# Substitutions in a minibinder against an XRE family regulator

The target was a DNA-binding XRE family transcriptional regulator from Bacillales, or possibly one domain of it.

Target sequence: MSLGSTISKKRKSLKLSQEYVAEQLGVSRQAVSKWEKNQSEPSTLNLIKLADLFDSDIGELVSPSDNAEEQKDAKTQLDRGQKDIKM

Starting binder sequence: SSLEEELDRLAAEAVERLSPEEQEAARRAAETGDKRELARRFSGERRIYARVLYYYYRRRRRS

This is the structural model for those sequences.
Amino acid sequence: MSLGSTISKKRKSLKLSQEYVAEQLGVSRQAVSKWEKNQSEPSTLNLIKLADLFDSDIGELVSPSDNAEEQKDAKTQLDRGQKDIKM
Amino acid sequence: SSLEEELDRLAAEAVERLSPEEQEAARRAAETGDKRELARRFSGERRIYARVLYYYYRRRRRS
């Protein structure tokens, strides 16, 4: 999975707009859009800002494993669902 | 890798920008893996540099 696709996926999972992400990083919305389309790459400092905003690790953004990321996402959803049912 | 070299360079900048107390807070967070402590203690650009030190300390502890 590309860096831009990973950024888009993380942003959408947190239900954040491109405008909000741009505001938090101090960049234009167009810059965020270009990153997500793989038309440009964020700087290392902006990658750290993205990881901070998404509460994730920078390594996950730059070298994601599709199987590992998908497996973690599914497990997390199952855990939350089971805890909710227990109530 | 070039990302690791850039993170090391940014860590040196973070040491210059953060007080010894702030650096210690990042080190302690890295010892426990508690990123949320950094979010509570720092804001803005200082939080980004604290997170740089967090990654730096975490990687060195594991290697």
């Amino acid at each position: 999975m590309s860096l831009g696709s990973t950024i888009s996926k993380k942003r959408k999972s947190l239900k954040l707009s491109q405008e909000y992400v741009a505001e938090q990083l101090g960049v234009s919305r167009q810059a965020v859009s270009k990153w997500e389309k793989n038309q440009s790459e964020p700087s290392t400092l902006n990658l750290i800002k993205l990881a901070d905003l998404f509460d994730s690790d920078i390594g996950e953004l730059v070298s994601p494993s599709d199987n590992a990321e998908e497996q973690k996402d599914a497990k997390t959803q199952l855990d939350r669902g089971q805890k909710d049912i227990k109530m | 890798s070039s990302l690791e070299e850039e993170l090391d360079r940014l860590a040196a900048e973070a040491v210059e920008r953060l007080s010894p107390e702030e650096q210690e807070a990042a080190r302690r967070a890295a010892e426990t893996g508690d990123k949320r402590e950094l979010a509570r203690r720092f804001s803005g650009e200082r939080r980004i540099y604290a997170r740089v030190l967090y990654y730096y300390y975490r990687r060195r502890r594991r290697s």

All structures and outcomes described here were computed predictions, untested by experiment.

(1) The first candidate carried Arg36→Gln/Arg47→Met, replacing binder arginines that formed salt bridges with target Asp55 and Asp52, respectively. Compared with the starting design, which served as the baseline, it was predicted to reduce affinity. No reliable bound arrangement emerged. Losing two charge pairs was a plausible cause, though their effects could not be separated.

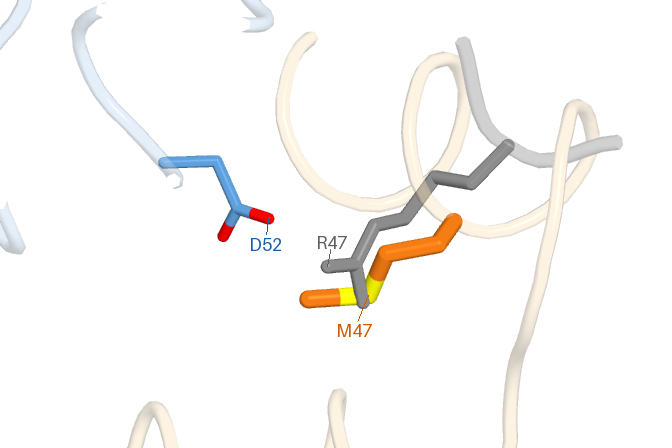
Arg47→Met near target Asp52, with the old side chain in gray, the new one in orange and the target in blue. These views use one predicted model apiece and draw its polar contacts as dashes; the text counts only contacts that most of the models share.

(2) Arg51→Glu changed a helix 4 residue that lay against target Ile48, paired with Asp52 and hydrogen-bonded to the backbone of Ala51 and Ser56. With it in place, the binder underperformed the baseline in predicted binding and could not be placed with confidence. The glutamate was probably repelled by target Asp52.

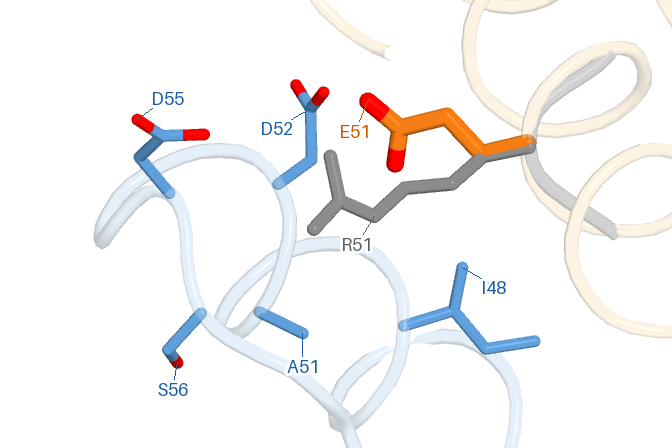
Arg51→Glu, overlaid on the earlier pose, with target Ile48, Ala51, Asp52, Asp55 and Ser56.

(3) Ile48→Gln altered the binder's own Ile48, on helix 4, which rested against target Lys49 and Asp52. Following this substitution, the binder was expected to bind more weakly. Its placement was uncertain, but a polar amide may have suited the hydrocarbon stem of target Lys49 less well than isoleucine did.

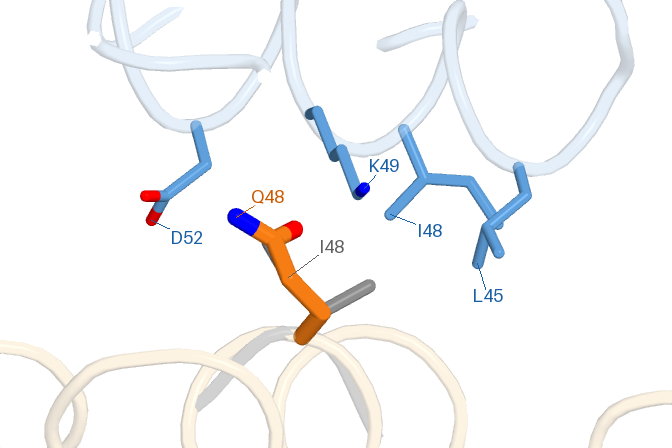
Binder Ile48→Gln, overlaid on the earlier pose, with target Leu45, Ile48, Lys49 and Asp52.

(4) Leu3→Met/Leu7→Phe changed helix 1, where Leu3 grazed target Thr44 and Val62, and binder Leu7 sat against target Thr44 and Ile48. The predicted outcome against the baseline was a wash, and the pair was not kept. The binder shifted, its Met3 adding a faint contact with target Leu47 and its Phe7 keeping the old partners. Both positions apparently tolerated other hydrophobic side chains.

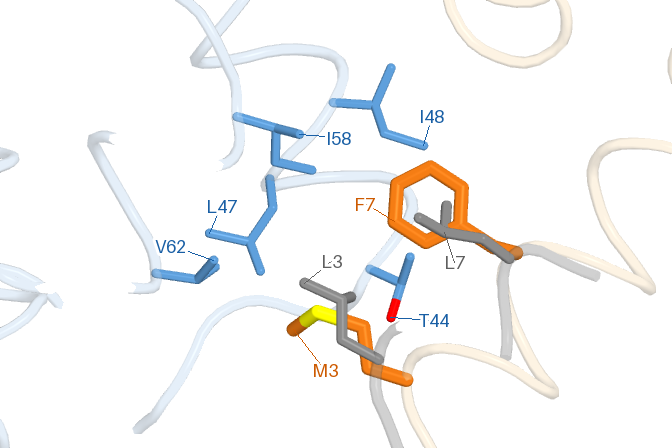
Leu3→Met/Leu7→Phe with target Thr44, Leu47, Ile48, Ile58 and Val62.

(5) Arg36→Asn/Ile48→His replaced the arginine paired with target Asp55 and the isoleucine beside target Lys49 and Asp52. The modelled association seemed to deteriorate, leaving no dependable pose. This fitted a preference for a nonpolar residue at binder position 48, although losing the arginine could also have contributed.

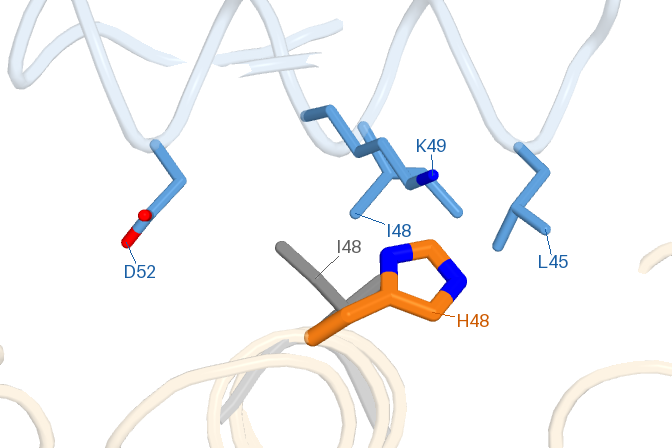
Binder Ile48→His, overlaid on the earlier pose, with target Leu45, Ile48, Lys49 and Asp52.

(6) Arg47→Asn/Arg51→Ile exchanged both binder arginines that paired with target Asp52. Compared with the baseline, it was predicted to lower affinity. The complex could not be modelled confidently, perhaps because that aspartate was left with neither positive partner.

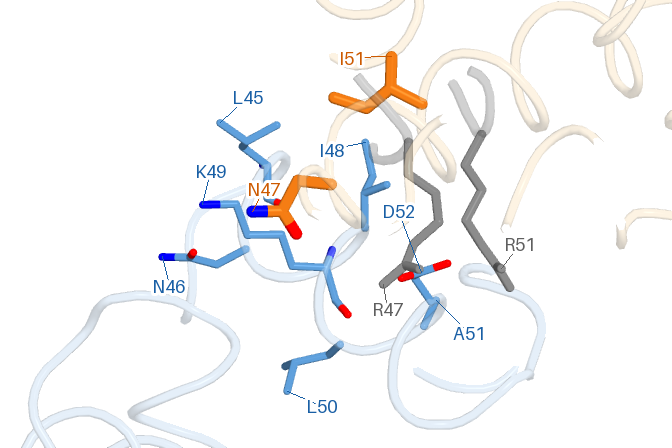
Arg47→Asn/Arg51→Ile, overlaid on the earlier pose, with target residues including Ile48, Lys49, Ala51 and Asp52.

(7) Leu3→Phe/Lys35→Arg changed the leucine that brushed target Thr44 and Val62, and a helix 3 lysine paired with target Asp57. This candidate outperformed the baseline in predicted binding and took its place. In a shifted pose, binder Phe3 settled against target Thr44, Leu47 and Ile58. Binder Arg35 engaged target Asp55 through a salt bridge and a backbone hydrogen bond, while lying along Ser56 and Asp57. The larger ring and arginine's additional hydrogen-bond donors may both have helped.

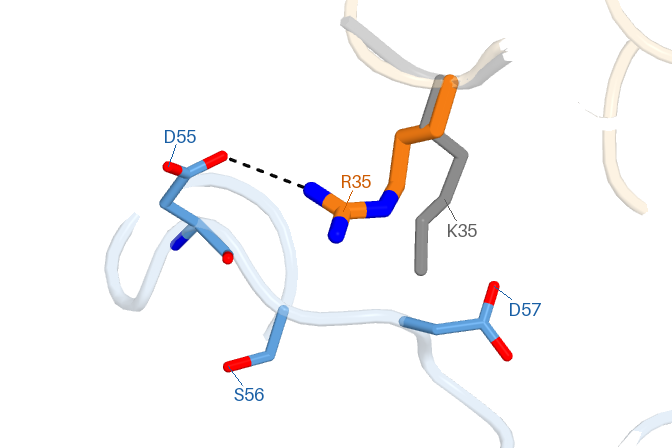
Lys35→Arg, with the old binder overlaid on the new pose, beside target Asp55, Ser56 and Asp57.

(8) Arg35→Asn/Arg36→Thr replaced both arginines paired with target Asp55. Afterward, the binder was expected to bind about as strongly as before, and the baseline stood. Binder Asn35 only grazed target Asp57, binder Thr36 had no steady partner, and binder Arg51 lost its packing against target Ala51. The contacts did not explain why these losses cost so little.

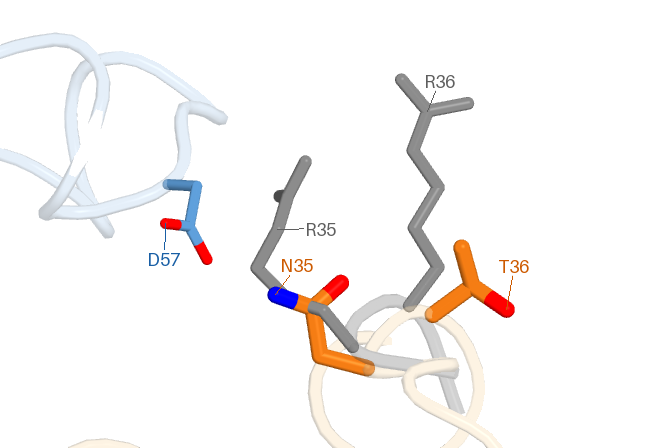
Arg35→Asn/Arg36→Thr, with the old binder overlaid on the new pose, near target Asp57.

(9) Glu6→Leu changed a helix 1 residue that leaned on target Thr44. The computed binding outcome, relative to the baseline, was a loss. No trustworthy pose remained. Glutamate may have offered polar interactions around that threonine which leucine could not supply.

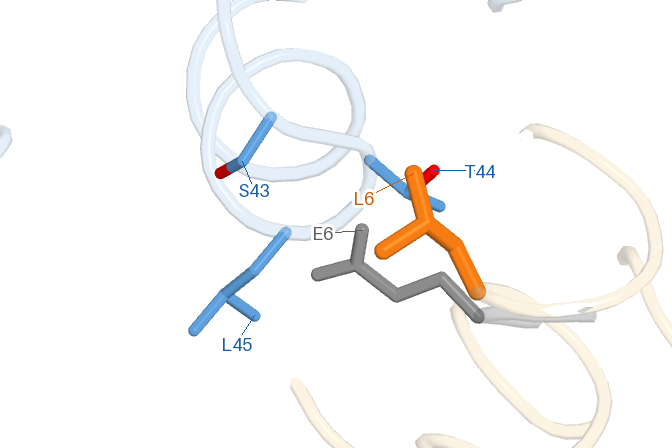
Glu6→Leu, overlaid on the earlier pose, with target Ser43, Thr44 and Leu45.

(10) Thr32→Glu altered a helix 2 residue with no steady target contact. The modelled association seemed to hold, and the baseline was retained. Although the binder shifted, the glutamate found no partner either, suggesting that this position lay outside the interface.

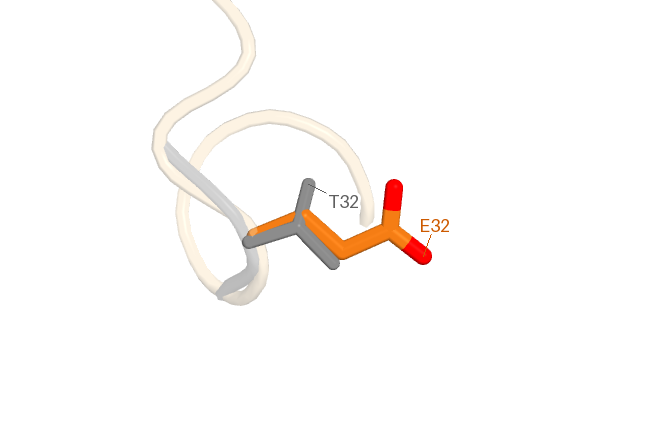
Thr32→Glu, with the old binder overlaid on the new pose and no target residue near enough to draw.

(11) Leu7→Asp/Arg61→Tyr replaced a leucine that now lightly touched target Thr44 and Ile48, and an arginine with no lasting contact. The pair was predicted to reduce affinity relative to the baseline. Binder Asp7 grazed only target Thr44, the tyrosine found no partner, and binder Phe3 lost its packing against target Thr44 and Ile58. A charge in this largely nonpolar patch was the likelier cause, though it was not tested alone.

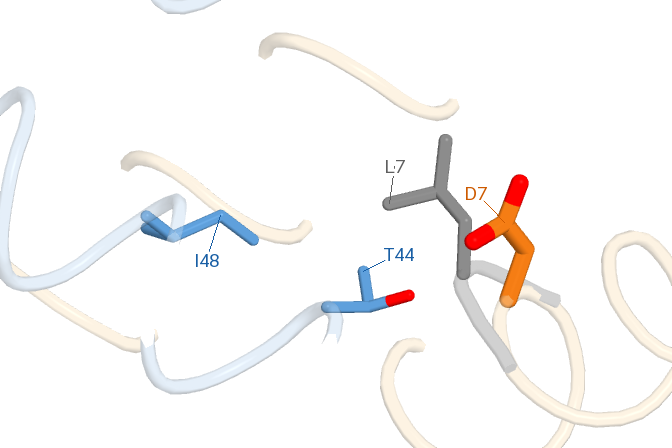
Leu7→Asp with target Thr44 and Ile48.

(12) Arg51→Val/Tyr55→Ile changed two helix 4 residues. The arginine contacted target Ala51, Asp52 and Ser56, while the tyrosine covered target Ile48 and Ile58 and hydrogen-bonded to the latter's backbone. The candidate roughly matched the baseline in predicted binding and was set aside. In a shifted pose, the valine skimmed target Ile48 and Asp52, and the isoleucine kept the tyrosine's packing without its hydrogen bond. Binder Phe3 reached target Val62, perhaps offsetting contacts lost by binder Arg35 and Arg36.

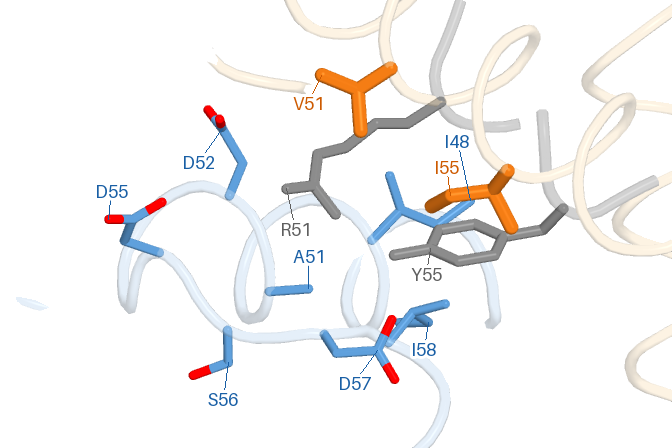
Arg51→Val/Tyr55→Ile with target residues including Ile48, Ala51, Asp52, Ser56 and Ile58.

(13) Arg51→Leu replaced only the arginine, with its salt bridge to target Asp52 and hydrogen bond to the Ser56 backbone. Following this substitution, the binder was predicted to bind far more strongly and became the baseline. The pose moved and the leucine lay against target Asp52, while binder Phe3 and Ile48 lost their packing against target Ile58 and Asp52, respectively. These contacts did not explain so large a gain. Possibly leucine fitted the space better while binder Arg47 satisfied the aspartate's charge.

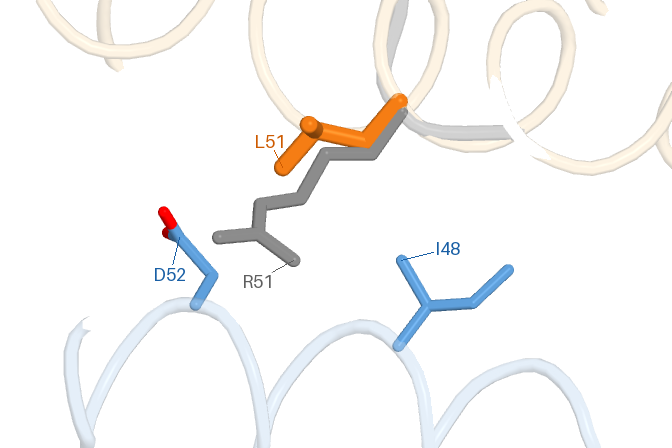
Arg51→Leu, with the old binder overlaid on the new pose, beside target Ile48 and Asp52.

(14) Arg35→Lys exchanged an arginine that paired with target Asp55, hydrogen-bonded to the backbone of Asp55 and Ser56, and lay along Ser56 and Asp57. The predicted outcome against the baseline was a large loss. Lysine kept the bond to target Ser56 but paired with Asp57, which also gained a hydrogen bond from binder Tyr55. Arginine's broad, branched tip apparently mattered in this pose, although it had been dispensable in candidate 8.

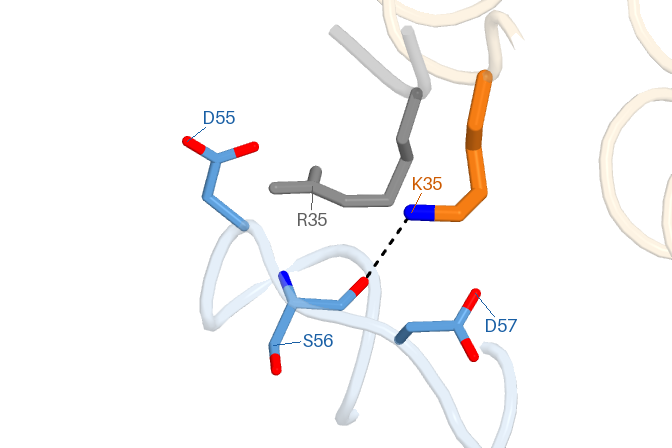
Arg35→Lys with target Asp55, Ser56 and Asp57.

(15) Glu6→Arg/Arg47→Asn replaced the glutamate now hydrogen-bonded to the side chain and backbone of target Thr44, and the remaining arginine paired with target Asp52. The modelled association seemed to deteriorate sharply, with no credible bound arrangement. Two polar anchors had probably been lost at once, so neither substitution could be blamed alone.

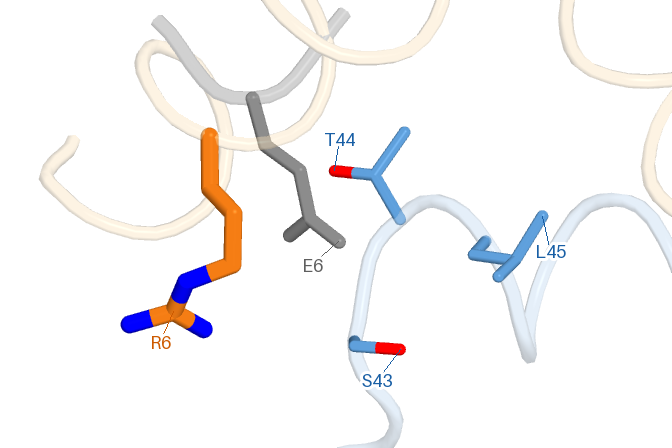
Glu6→Arg, overlaid on the earlier pose, with target Ser43, Thr44 and Leu45.

(16) Arg36→Thr/Arg62→Met changed one arginine paired with target Asp55 and another with no steady contact. Compared with the baseline, it was predicted to reduce affinity. Neither new residue engaged the target, although binder Phe3 gained target Leu47 and Ile58, and binder Arg35 paired with target Asp57. The missing salt bridge or the lower positive charge may have mattered here, though candidate 8 had tolerated the same threonine.

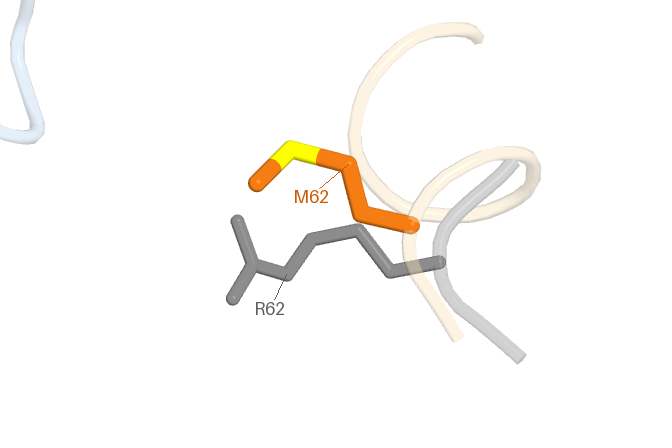
Arg62→Met, with the old binder overlaid on the new pose and no target residue near enough to draw.

(17) Arg47→Tyr replaced the arginine that lay against target Asp52 and balanced its charge. With tyrosine in place, the binder fell far short of the baseline in predicted binding. The tyrosine still touched that aspartate and hydrogen-bonded to it, but the pose shifted, and binder Arg35 and Tyr55 lost some target loop contacts. Despite new nonpolar packing elsewhere, a neutral hydrogen bond apparently could not replace the salt bridge.

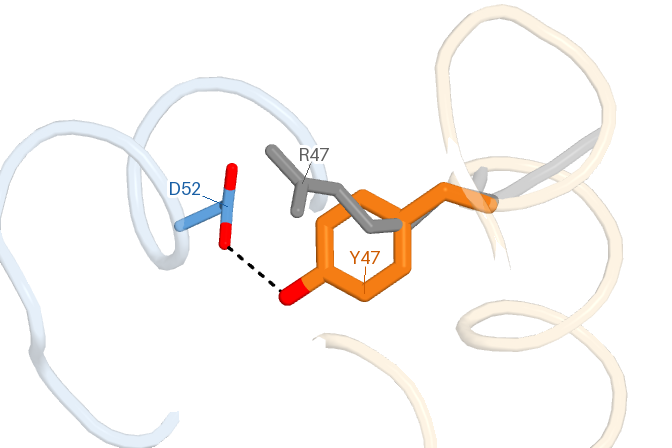
Arg47→Tyr, with the old binder overlaid on the new pose, beside target Asp52.

(18) Glu4→Ala/Ala12→Glu/Glu16→Arg/Val52→Ile changed three helix 1 residues without steady contacts and a helix 4 valine resting on target Ile48. Afterward, the binder was expected to bind more strongly and became the baseline. The first three positions still had no partners, and the isoleucine brushed target Leu45 and Ile48. A shift returned binder Phe3 to target Ile58, which may have helped, but no single substitution could be credited.

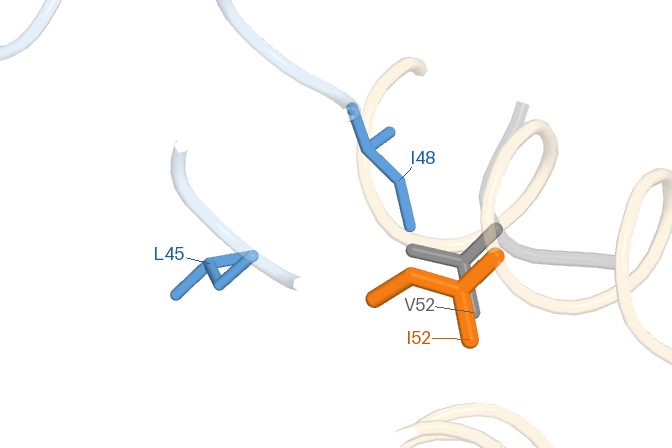
Val52→Ile with target Leu45 and Ile48.

(19) Phe3→Asn/Glu6→Val/Arg35→Glu/Tyr55→Phe changed four interface residues. On the target, the phenylalanine touched Thr44, Ile58, Leu78 and Ile85, the glutamate held Thr44, the arginine spanned Asp55 to Asp57, and the tyrosine covered Ile48 and Ile58. The computed outcome against the baseline was a large loss, with no reliable pose. Reduced nonpolar packing, missing hydrogen bonds and an acid facing an acidic loop could all have contributed.

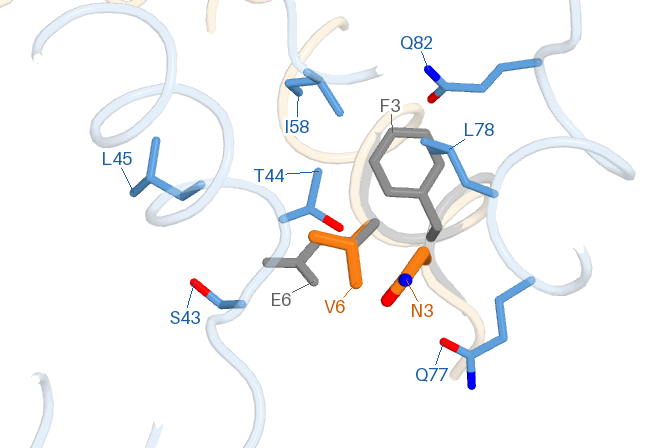
Phe3→Asn/Glu6→Val, overlaid on the earlier pose, with target residues including Thr44, Leu45, Ile58 and Leu78.

The best design was candidate 18, predicted to bind far better than the start. It carried Leu3→Phe/Glu4→Ala/Ala12→Glu/Glu16→Arg/Lys35→Arg/Arg51→Leu/Val52→Ile, and its interface was modelled with confidence.

Final binder sequence: SSFAEELDRLAEEAVRRLSPEEQEAARRAAETGDRRELARRFSGERRIYALILYYYYRRRRRS

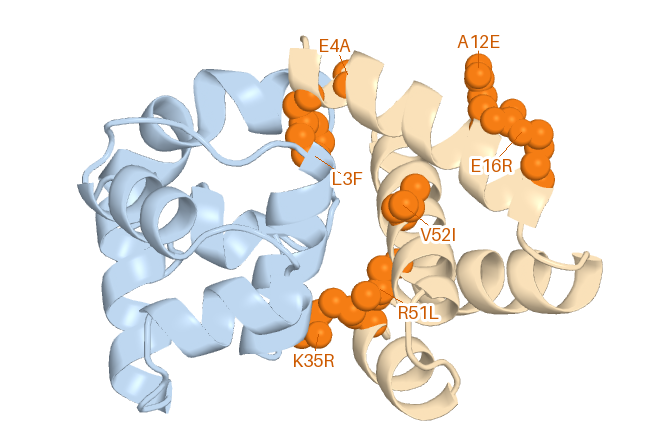
The final complex, with the target in pale blue, the binder in pale orange and side chains that differ from the start as orange spheres.

The predictions favored a binder that met the target's aspartates with arginines: Arg47 for target Asp52, and Arg35, probably supported by Arg36, for the target loop from Asp55 to Asp57. With binder Arg47 present, leucine did far better at position 51 than a second arginine, and in that setting even lysine could not stand in at position 35.

Elsewhere, the favored design used hydrophobic side chains: binder Phe3 against target Thr44, Ile58, Leu78 and Ile85; binder Leu10, never varied, against target Thr44 and Leu45; binder Ile48 against target Lys49; and binder Tyr55 over target Ile48 and Ile58. Binder Glu6 added hydrogen bonds to target Thr44. In the binder, the predictions argued against an acid at 51, a neutral residue at 47, a polar one at 48 and the loss of glutamate at 6. Less certainly, because these were tested only in combination, they also disfavored acids at 7 and 35.